Q: The target is Exosporium protein C from Paenibacillus.

Target sequence: MSKVIIDYNSSVVTPIANGVNIPIPTTPAGVSIATTSVYIDPANPASATNRVELTATFGYRSIVGEPEIIVRLWRAGTEIYYALAGDAFNGADEYSLVSLQMIEHAPLGTQNYQLIVENRNPASTARVIGPITFTAIAIGG

Starting minibinder sequence: QDPLPRLNEGRVARTREEALAIIDSADPAEFSPYVVPLLDGSFVVRSPDSLDRDLSPEEVRAAAREFVERYPQ

This is the structural model for those sequences.
């Protein structure tokens, strides 16, 4: 049986580097840099077996020291993704592009997702500068 | 089958003062204040499932408080 698309939404906050300038907070704080959503329609028979594929890309710039970037995805009050993003450059003003994909099974109804970025090294500073894209696609069947 | 740890519900604070009150009133044995500012100027304060364990509860509270106090709005 073929899979069906239940819903699709994307957010393009900025398509370019330096399109934003968002300081990355240090642990225990993070910043929500993008949101998206899908509607898992209860009337759609494919919704019971849904998989929501989340994809995101964001650029950040390390300013001081060696940032240790944490990326989280939240579905409303549930943390569904936690990752450490490596910084291949040391002590210099450097640029990194992070891309991620995650797949989950979501409850029925409207599901809101947040892309959260955090730096766990308080001796360092970093900023999200873009690009930022965040997409959700719900597939069932 | 334990895909993701259960998360505590976030407390939404509409103002800096509300966020500080949540942080200051938290029982550190039950609630670790992790802070996320939102685009509308509010804050979400909650315990995450994955937090750096090298921080003591008092260090977490102090850092969360400082972040909220210094966050531009």
């Amino acid at each position: 049986m073929s899979k069906v698309i239940i819903d699709y939404n994307s957010s393009v906050v900025t398509p370019i580097a330096n399109g934003v300038n968002i300081p990355i907070p240090t642990t225990p704080a993070g910043v929500s840099i993008a949101t998206t959503s899908v509607y898992i329609d209860p009337a759609n028979p494919a919704s019971a077996t849904n998989r929501v594929e989340l994809t995101a890309t964001f650029g950040y710039r390390s300013i001081v020291g060696e940032p240790e970037i944490i990326v989280r995805l939240w579905r409303a009050g549930t943390e569904i993704y936690y990752a450490l993003a490596g910084d291949a450059f040391n002590g210099a003003d450097e640029y990194s592009l992070v891309s991620l994909q995650m797949i989950e099974h979501a409850p029925l109804g409207t599901q809101n997702y947040q892309l959260i970025v955090e730096n766990r090294n308080p001796a360092s500073t970093a900023r999200v500068i873009g690009p930022i894209t965040f997409t959700a696609i719900a597939i069932g069947g | 089958q334990d895909p993701l740890p259960r998360l505590n519900e976030g407390r939404v604070a509409r103002t800096r003062e509300e966020a500080l009150a949540i942080i200051d009133s938290a029982d550190p044995a039950e609630f670790s204040p992790y802070v996320v500012p939102l685009l509308d100027g509010s804050f979400v304060v909650r315990s995450p499932d994955s937090l750096d364990r090298d921080l003591s509860p008092e260090e977490v509270r102090a850092a969360a408080r400082e972040f909220v106090e210094r966050y531009p709005q």

A: All structures and binding outcomes here are computed, and none is measured.

Q: In the first round, is Arg46Leu/Leu55Thr predicted to be an improvement on the starting binder?

A: No, it is a predicted step backward. The binder loses a positive charge on strand 3 and a hydrophobic loop side chain. Neither version can be placed reliably on the target, so contacts offer no explanation. The starting design remains the current lead.

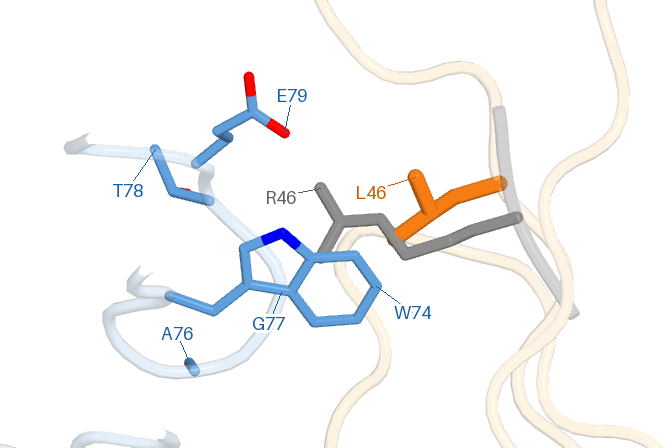
Arg46Leu, with the old side chain gray, the new one orange and target residues, including Trp74 and Gly77, blue. In every panel, a dashed line is a polar contact in that particular model; the text counts only contacts that most of the models share.

Q: Is the binder improved by Ser50His/Asp52Glu?

A: It appears so in the predictions, and this becomes the current lead. A credible binding arrangement emerges, involving both loop residues. His50 rests against target Tyr82, and its backbone hydrogen-bonds to target Arg72. Glu52 meets target Ile70, hydrogen-bonds to Tyr82 and forms a salt bridge with Arg120. Glutamate's longer reach may help, though neither change is tested alone.

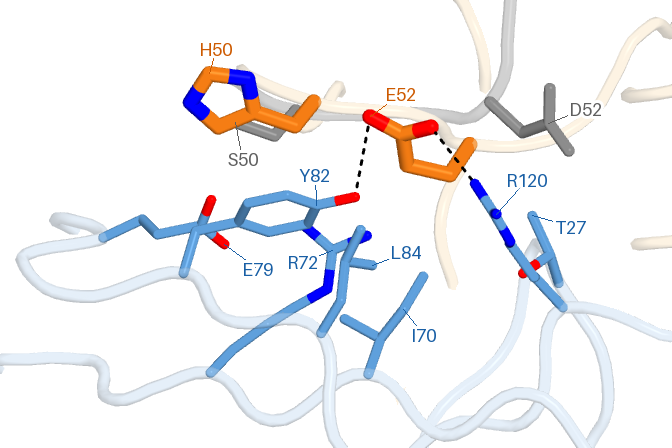
Ser50His/Asp52Glu with target Ile70, Arg72, Tyr82 and Arg120.

Q: Does Val36Trp/Arg46Leu outperform the current lead at binding?

A: No, it is predicted to underperform badly. On strand 2, Val36 nestles among target Gly30, Val31, Ser32, Trp74 and Ile116. Binder Arg46 lies against that same tryptophan and hydrogen-bonds to the backbone of target Gly77. The variant has no dependable placement, perhaps because Trp36 is too bulky and Leu46 cannot make that bond.

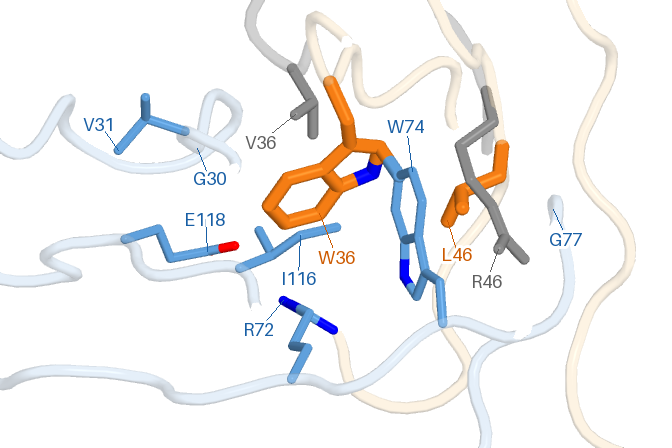
Val36Trp/Arg46Leu with target Trp74, Gly77 and Ile116.

Q: Would you expect Gly10Pro/Pro37Ala/Leu38Gly/Val60Ser to destabilise the complex?

A: No, the modelled complex is likely stabilised, and all four changes carry forward. Pro37 only grazes target Gly30 and Ser32, whereas Ala37 pairs with both through backbone hydrogen bonds, plausibly because it has the amide hydrogen that proline lacks. Binder Pro10 gains contact with target Gly77, and binder Leu39 with target Ile22. Position 38 stays peripheral, and Ser60 on helix 2 gives up most of valine's contact with target Pro28.

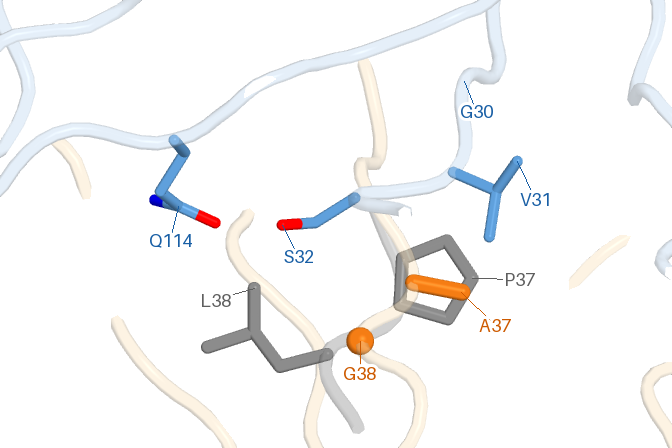
Pro37Ala/Leu38Gly with target Gly30, Ser32 and Gln114.

Q: How does Ala37Glu/Leu39Arg/Ser60Ala change affinity for the target?

A: It probably lowers it sharply, according to the prediction, and no convincing complex remains. Two charges arrive, one on the paired strand and one where loop residue Leu39 meets target Ile22 and Ile33. That hydrophobic patch probably suits arginine poorly.

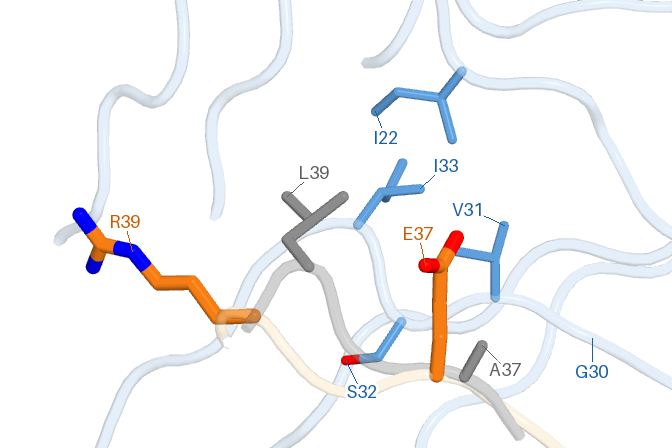
Ala37Glu/Leu39Arg overlaid on the earlier design's pose, with target Ile22, Ser32 and Ile33.

Q: Does Val36Ala/Leu39Gln/Phe67Leu hold on to the target more tightly?

A: Seemingly not; its predicted grip loosens. Ala36 keeps only target Trp74, losing Val31, Ser32 and Ile116, and Gln39 keeps target Ile22 but loses Ile33. On helix 2, Leu67 still covers target Pro25 and Ala29. Thinner hydrophobic packing is a likely cause.

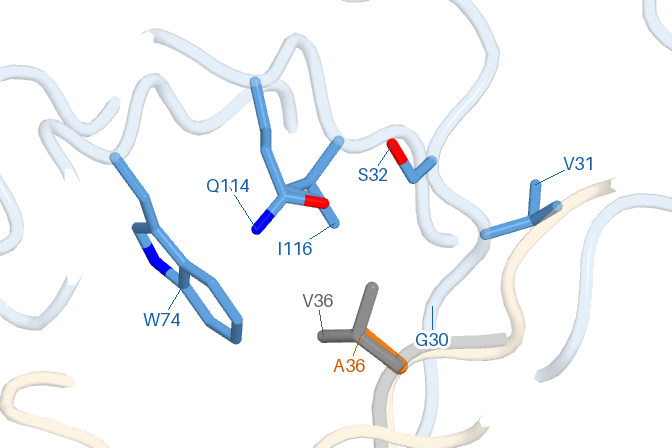
Val36Ala with target Val31, Ser32, Trp74 and Ile116.

Q: Is Ala37Asn/Gly38Ser/Ser60Asn/Phe67Gln predicted to improve on the current lead?

A: No, it is a large predicted step backward, with no trustworthy placement. Polar glutamine may be a poor substitute for phenylalanine against target Pro25 and Ala29, and the strand changes may disturb backbone pairing. Their effects cannot be separated.

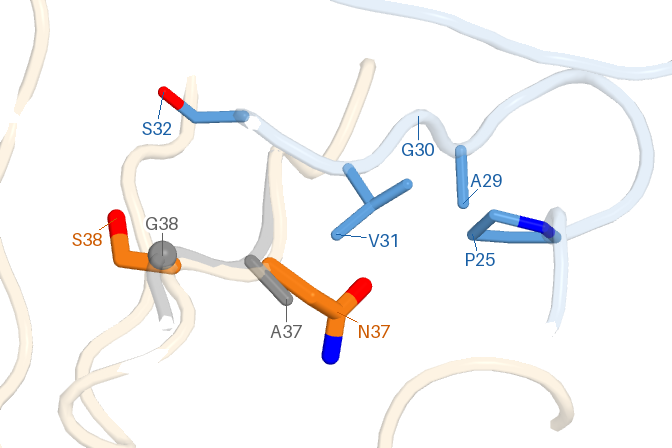
Ala37Asn/Gly38Ser with target Gly30, Val31 and Ser32.

Q: Is the binder improved by Leu51Phe/Leu55Phe/Ser60Ile?

A: It appears not; predicted binding worsens greatly. Both loop leucines contact target Pro28, and Leu51 also meets target Thr27. Each phenylalanine reaches both of those residues, while Ile60, like serine, just brushes the proline. The rings may fit awkwardly, but the contacts do not explain the drop.

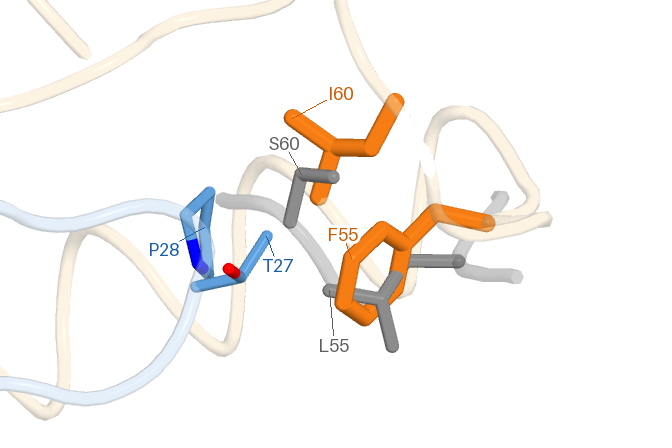
Leu55Phe/Ser60Ile with target Thr27 and Pro28.

Q: Does Val35Thr/Leu39Lys outperform the current lead?

A: No, it is expected to underperform by a wide margin. Thr35 preserves strand 2's backbone bonds to target Pro28 and Gly30. Lys39 loses target Ile22, although it still meets Ile33 and adds a hydrogen bond to that residue's backbone. The new bond may not repay the loss of two hydrophobic side chains.

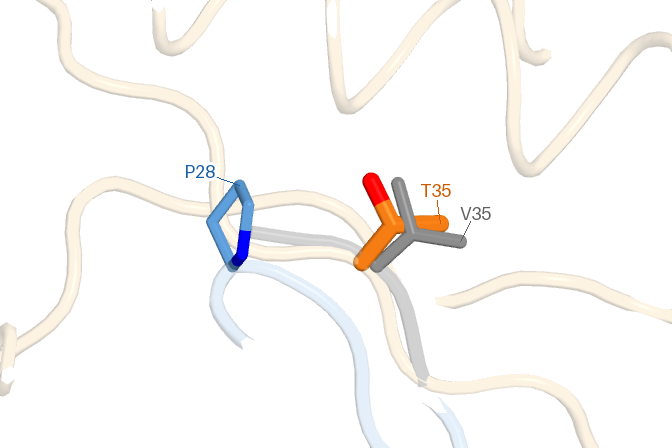
Val35Thr with target Pro28.

Q: Would you expect Gln1Gly/Arg11His/Val12Arg to destabilise the complex?

A: No, it is predicted to be stabilised, and this becomes the current lead. These positions, at the binder's tip and on strand 1, have no steady target contact beforehand, and afterwards only Arg12 grazes target Ala76. Elsewhere, binder Glu52 gains target Leu84, and binder Val36 loses target Val31. These shifts do not clearly account for the gain.

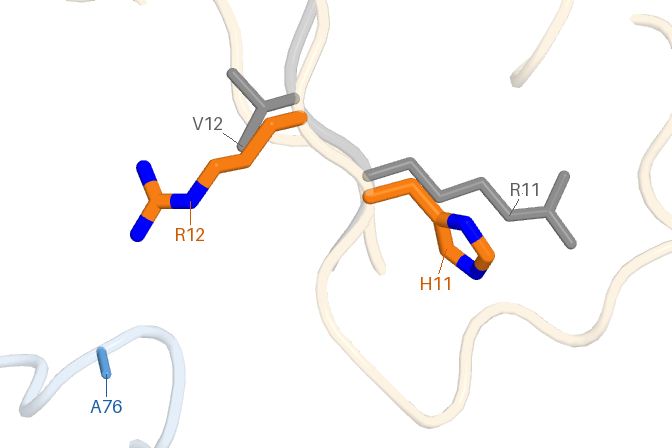
Arg11His/Val12Arg with target Ala76.

Q: How does Leu4Arg/Ser56Thr/Tyr71Ala change affinity?

A: It probably leaves computed affinity about the same, so the current lead stays. Loop positions 4 and 56 make no lasting target contact in either version. Ala71 loses tyrosine's faint touch on target Val31, which seems dispensable.

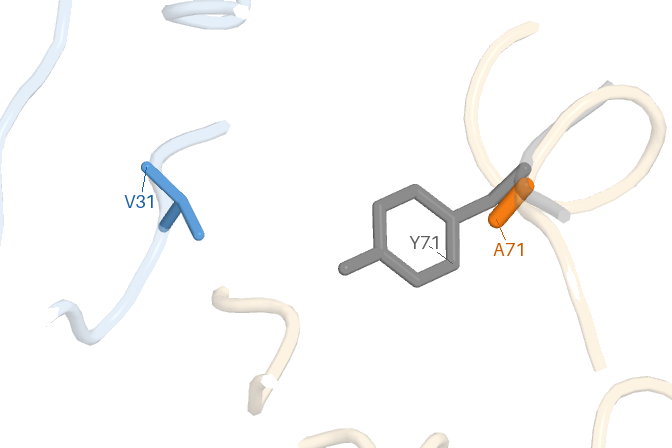
Tyr71Ala with target Val31.

Q: Does Leu4Arg/Glu9Arg/Ala63Leu hold on more tightly?

A: Seemingly yes, as modelled, and all three changes join the current lead. On helix 2, Leu63 sits against target Pro28 as alanine does, and its larger side chain may cover the ring more fully. Neither loop arginine steadily touches the target, but an effect of their charge cannot be excluded.

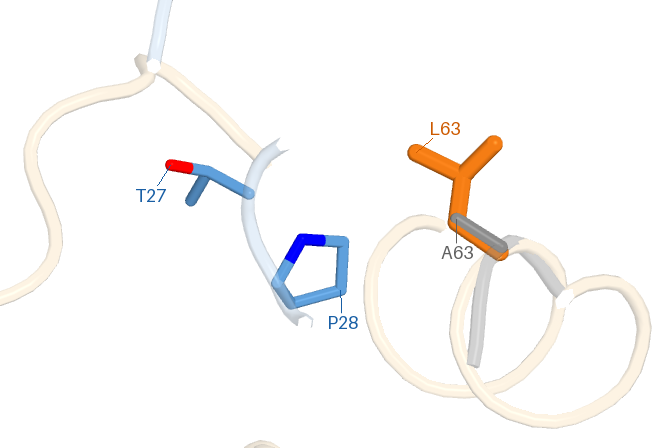
Ala63Leu with target Thr27 and Pro28.

Q: Is Gly38Arg/Val44Leu/Phe67Ile/Tyr71Glu predicted to be an improvement?

A: No, the prediction is a long step backward. On strand 3, Val44 presses against target Trp74, which Leu44 only skims. Ile67 keeps target Ala29 but loses Pro25, Glu71 leaves target Val31, and Arg38 makes only glancing contacts. Shape may matter at 44 and 67, since both stay hydrophobic yet lose packing.

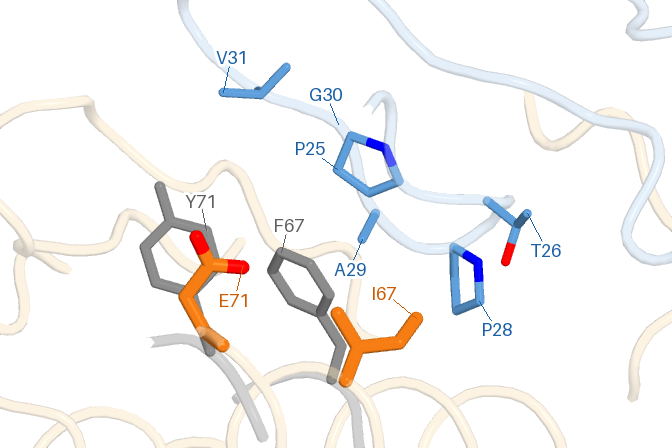
Phe67Ile/Tyr71Glu with target Pro25, Ala29 and Val31.

Q: Is the binder improved by Val36Leu/Leu51Ala/Glu52Val?

A: It appears not; modelled binding worsens. Ala51 no longer reaches target Thr27 or Pro28. Val52 still meets target Ile70 and Tyr82, but forfeits the hydrogen bond to Tyr82 and the salt bridge with Arg120. Binder Tyr34 also trades its bond to target Arg72 for one to Gly30. Leu36 keeps valine's partners and adds target Val31, so the loop changes seem the likelier cause.

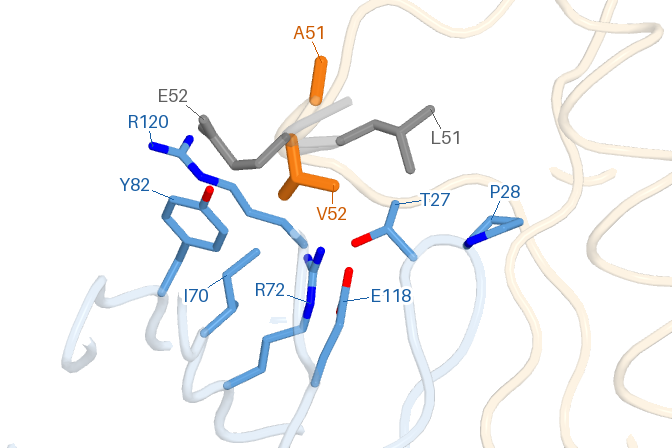
Leu51Ala/Glu52Val with target Thr27, Pro28, Tyr82 and Arg120.

Q: Does Ala37Tyr/Leu39Trp/Val44Glu/Phe67Val outperform the current lead?

A: No, it underperforms heavily in the prediction. Tyr37 keeps the backbone pairing and adds contact with target Pro25 and Val31. However, Trp39 loses target Ile22, Val67 loses target Pro25, and Glu44 exchanges target Trp74 for a hydrogen bond to Gln114. Those hydrophobic losses probably outweigh the additions.

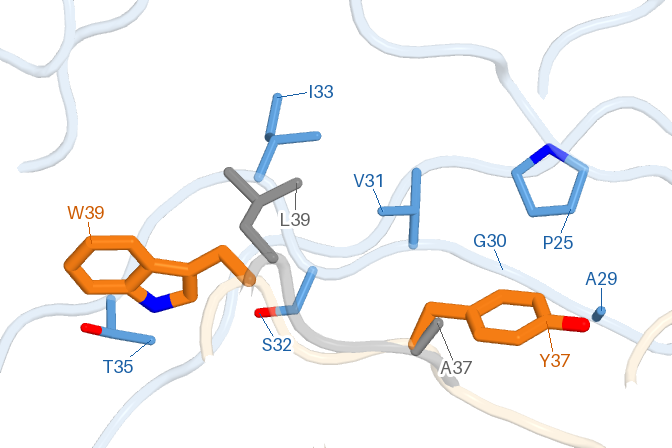
Ala37Tyr/Leu39Trp with target Pro25, Val31, Ser32 and Thr35.

Q: Would you expect Pro33Leu/Val36Trp/Phe67Tyr to destabilise the complex?

A: Yes, it is expected to be severely destabilised, with no reliable arrangement left. Loop residue Pro33 only brushes target Pro28, while Tyr67 brings a hydroxyl to a nonpolar contact. Both rounds containing Val36Trp lose their placement, suggesting crowding near target Trp74 and Ile116, although neither isolates that change.

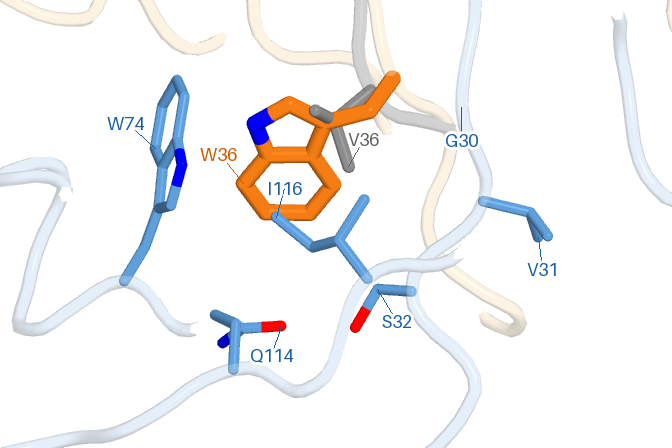
Val36Trp with target Ser32, Trp74 and Ile116.

Q: How does Leu39Asn/Leu63Asp/Ala64Lys change affinity?

A: Predicted affinity falls steeply, and the binder's position becomes uncertain. Asn39 replaces the leucine against target Ile22. Leu63 and, more lightly, Ala64 face target Pro28, so charging both probably carries a cost beside that nonpolar ring.

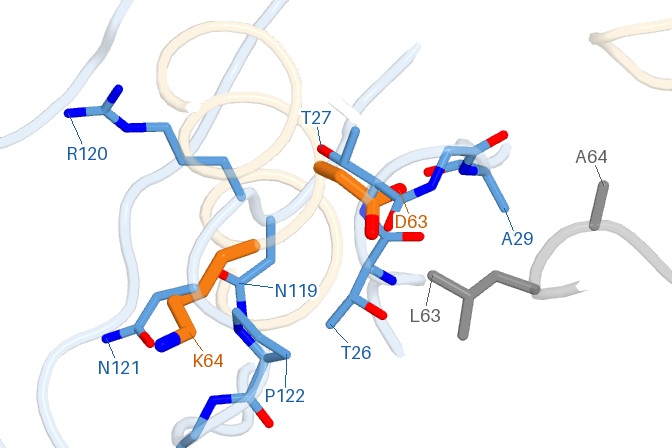
Leu63Asp/Ala64Lys overlaid on the earlier design's pose, with target Thr27, Pro28 and Ala29.

Q: Does Tyr34Phe/Phe43Ala/His50Gly/Leu51Ala hold on more tightly?

A: Seemingly not; its computed grip is far looser, with no clear placement. Phe34 lacks the hydroxyl that bonds to target Arg72 and Glu118. Gly50 removes a side chain that meets target Tyr82 and bonds to Glu79, and Ala51 shortens the one against target Thr27 and Pro28. Phe43 has no steady target contact but may support the binder's fold. Any of these could contribute.

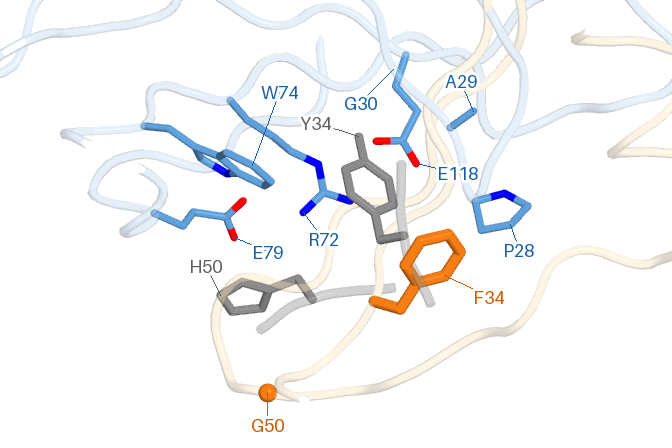
Tyr34Phe/His50Gly overlaid on the earlier design's pose, with target Arg72, Glu79 and Glu118.

Q: Is Val44Thr/Asp49Glu predicted to improve on the current lead?

A: No, it is a predicted step backward. Thr44 still meets target Trp74, but brings a hydroxyl to a hydrophobic contact. Loop residue Glu49, like aspartate, leaves a negative charge near target Glu79. Their partners are unchanged, so added polarity is only a possible explanation.

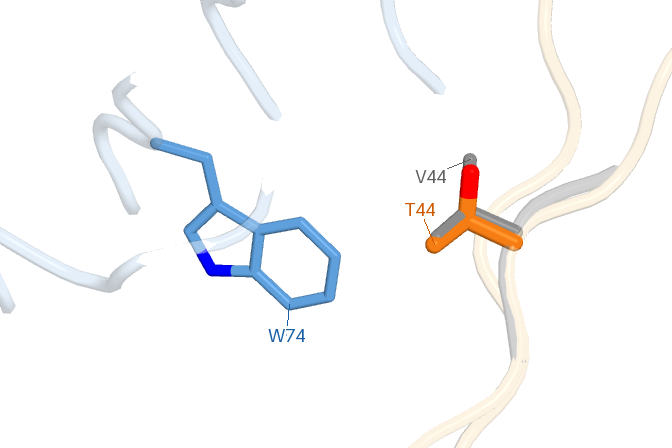
Val44Thr with target Trp74.

Q: Which design comes out best overall?

A: The lead from round twelve, which combines the changes from rounds two, four, ten and twelve. It is predicted to bind far better than the start, with a confidently modelled interface.

Its sequence: GDPRPRLNRPHRARTREEALAIIDSADPAEFSPYVVAGLDGSFVVRSPDHLERDLSPEESRALAREFVERYPQ

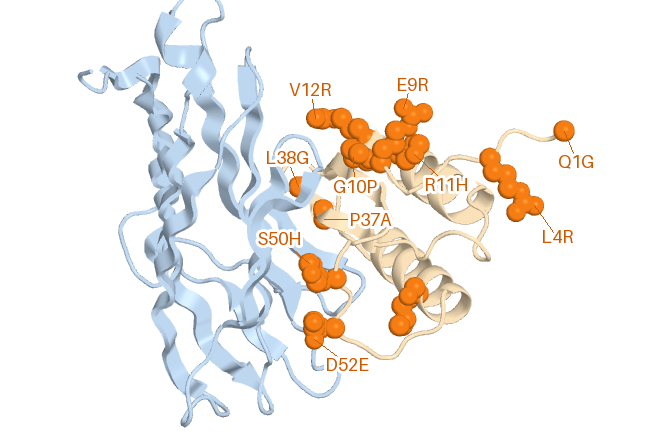
The whole final complex, with the target pale blue, the binder pale orange and side chains that differ from the start as orange spheres.

Q: What does this target want from a binder?

A: The predictions favor a strand whose backbone, at binder Val35 and Ala37, pairs with target Pro28, Gly30 and Ser32. Alongside it, binder Tyr34 offers a ring to target Trp74 and a hydroxyl to Arg72 and Glu118. Compact valines at binder positions 36 and 44, together with Arg46, also lie against that tryptophan.

They also favor hydrophobic cover: leucines at binder positions 51, 55 and 63 around target Pro28, Leu39 on target Ile22, and Phe67 across target Pro25 and Ala29. In the binder's loop, His50 and Glu52 supply polar partners for target Arg72, Glu79, Tyr82 and Arg120.

Because the changes come in groups, single-position lessons remain inferences. Still, the predictions lean against proline at binder position 37, tryptophan or alanine at 36, aromatic rings at 51 and 55, trimming the side chains at 50 to 52, and polar or charged residues at 39, 44, 63 and 67.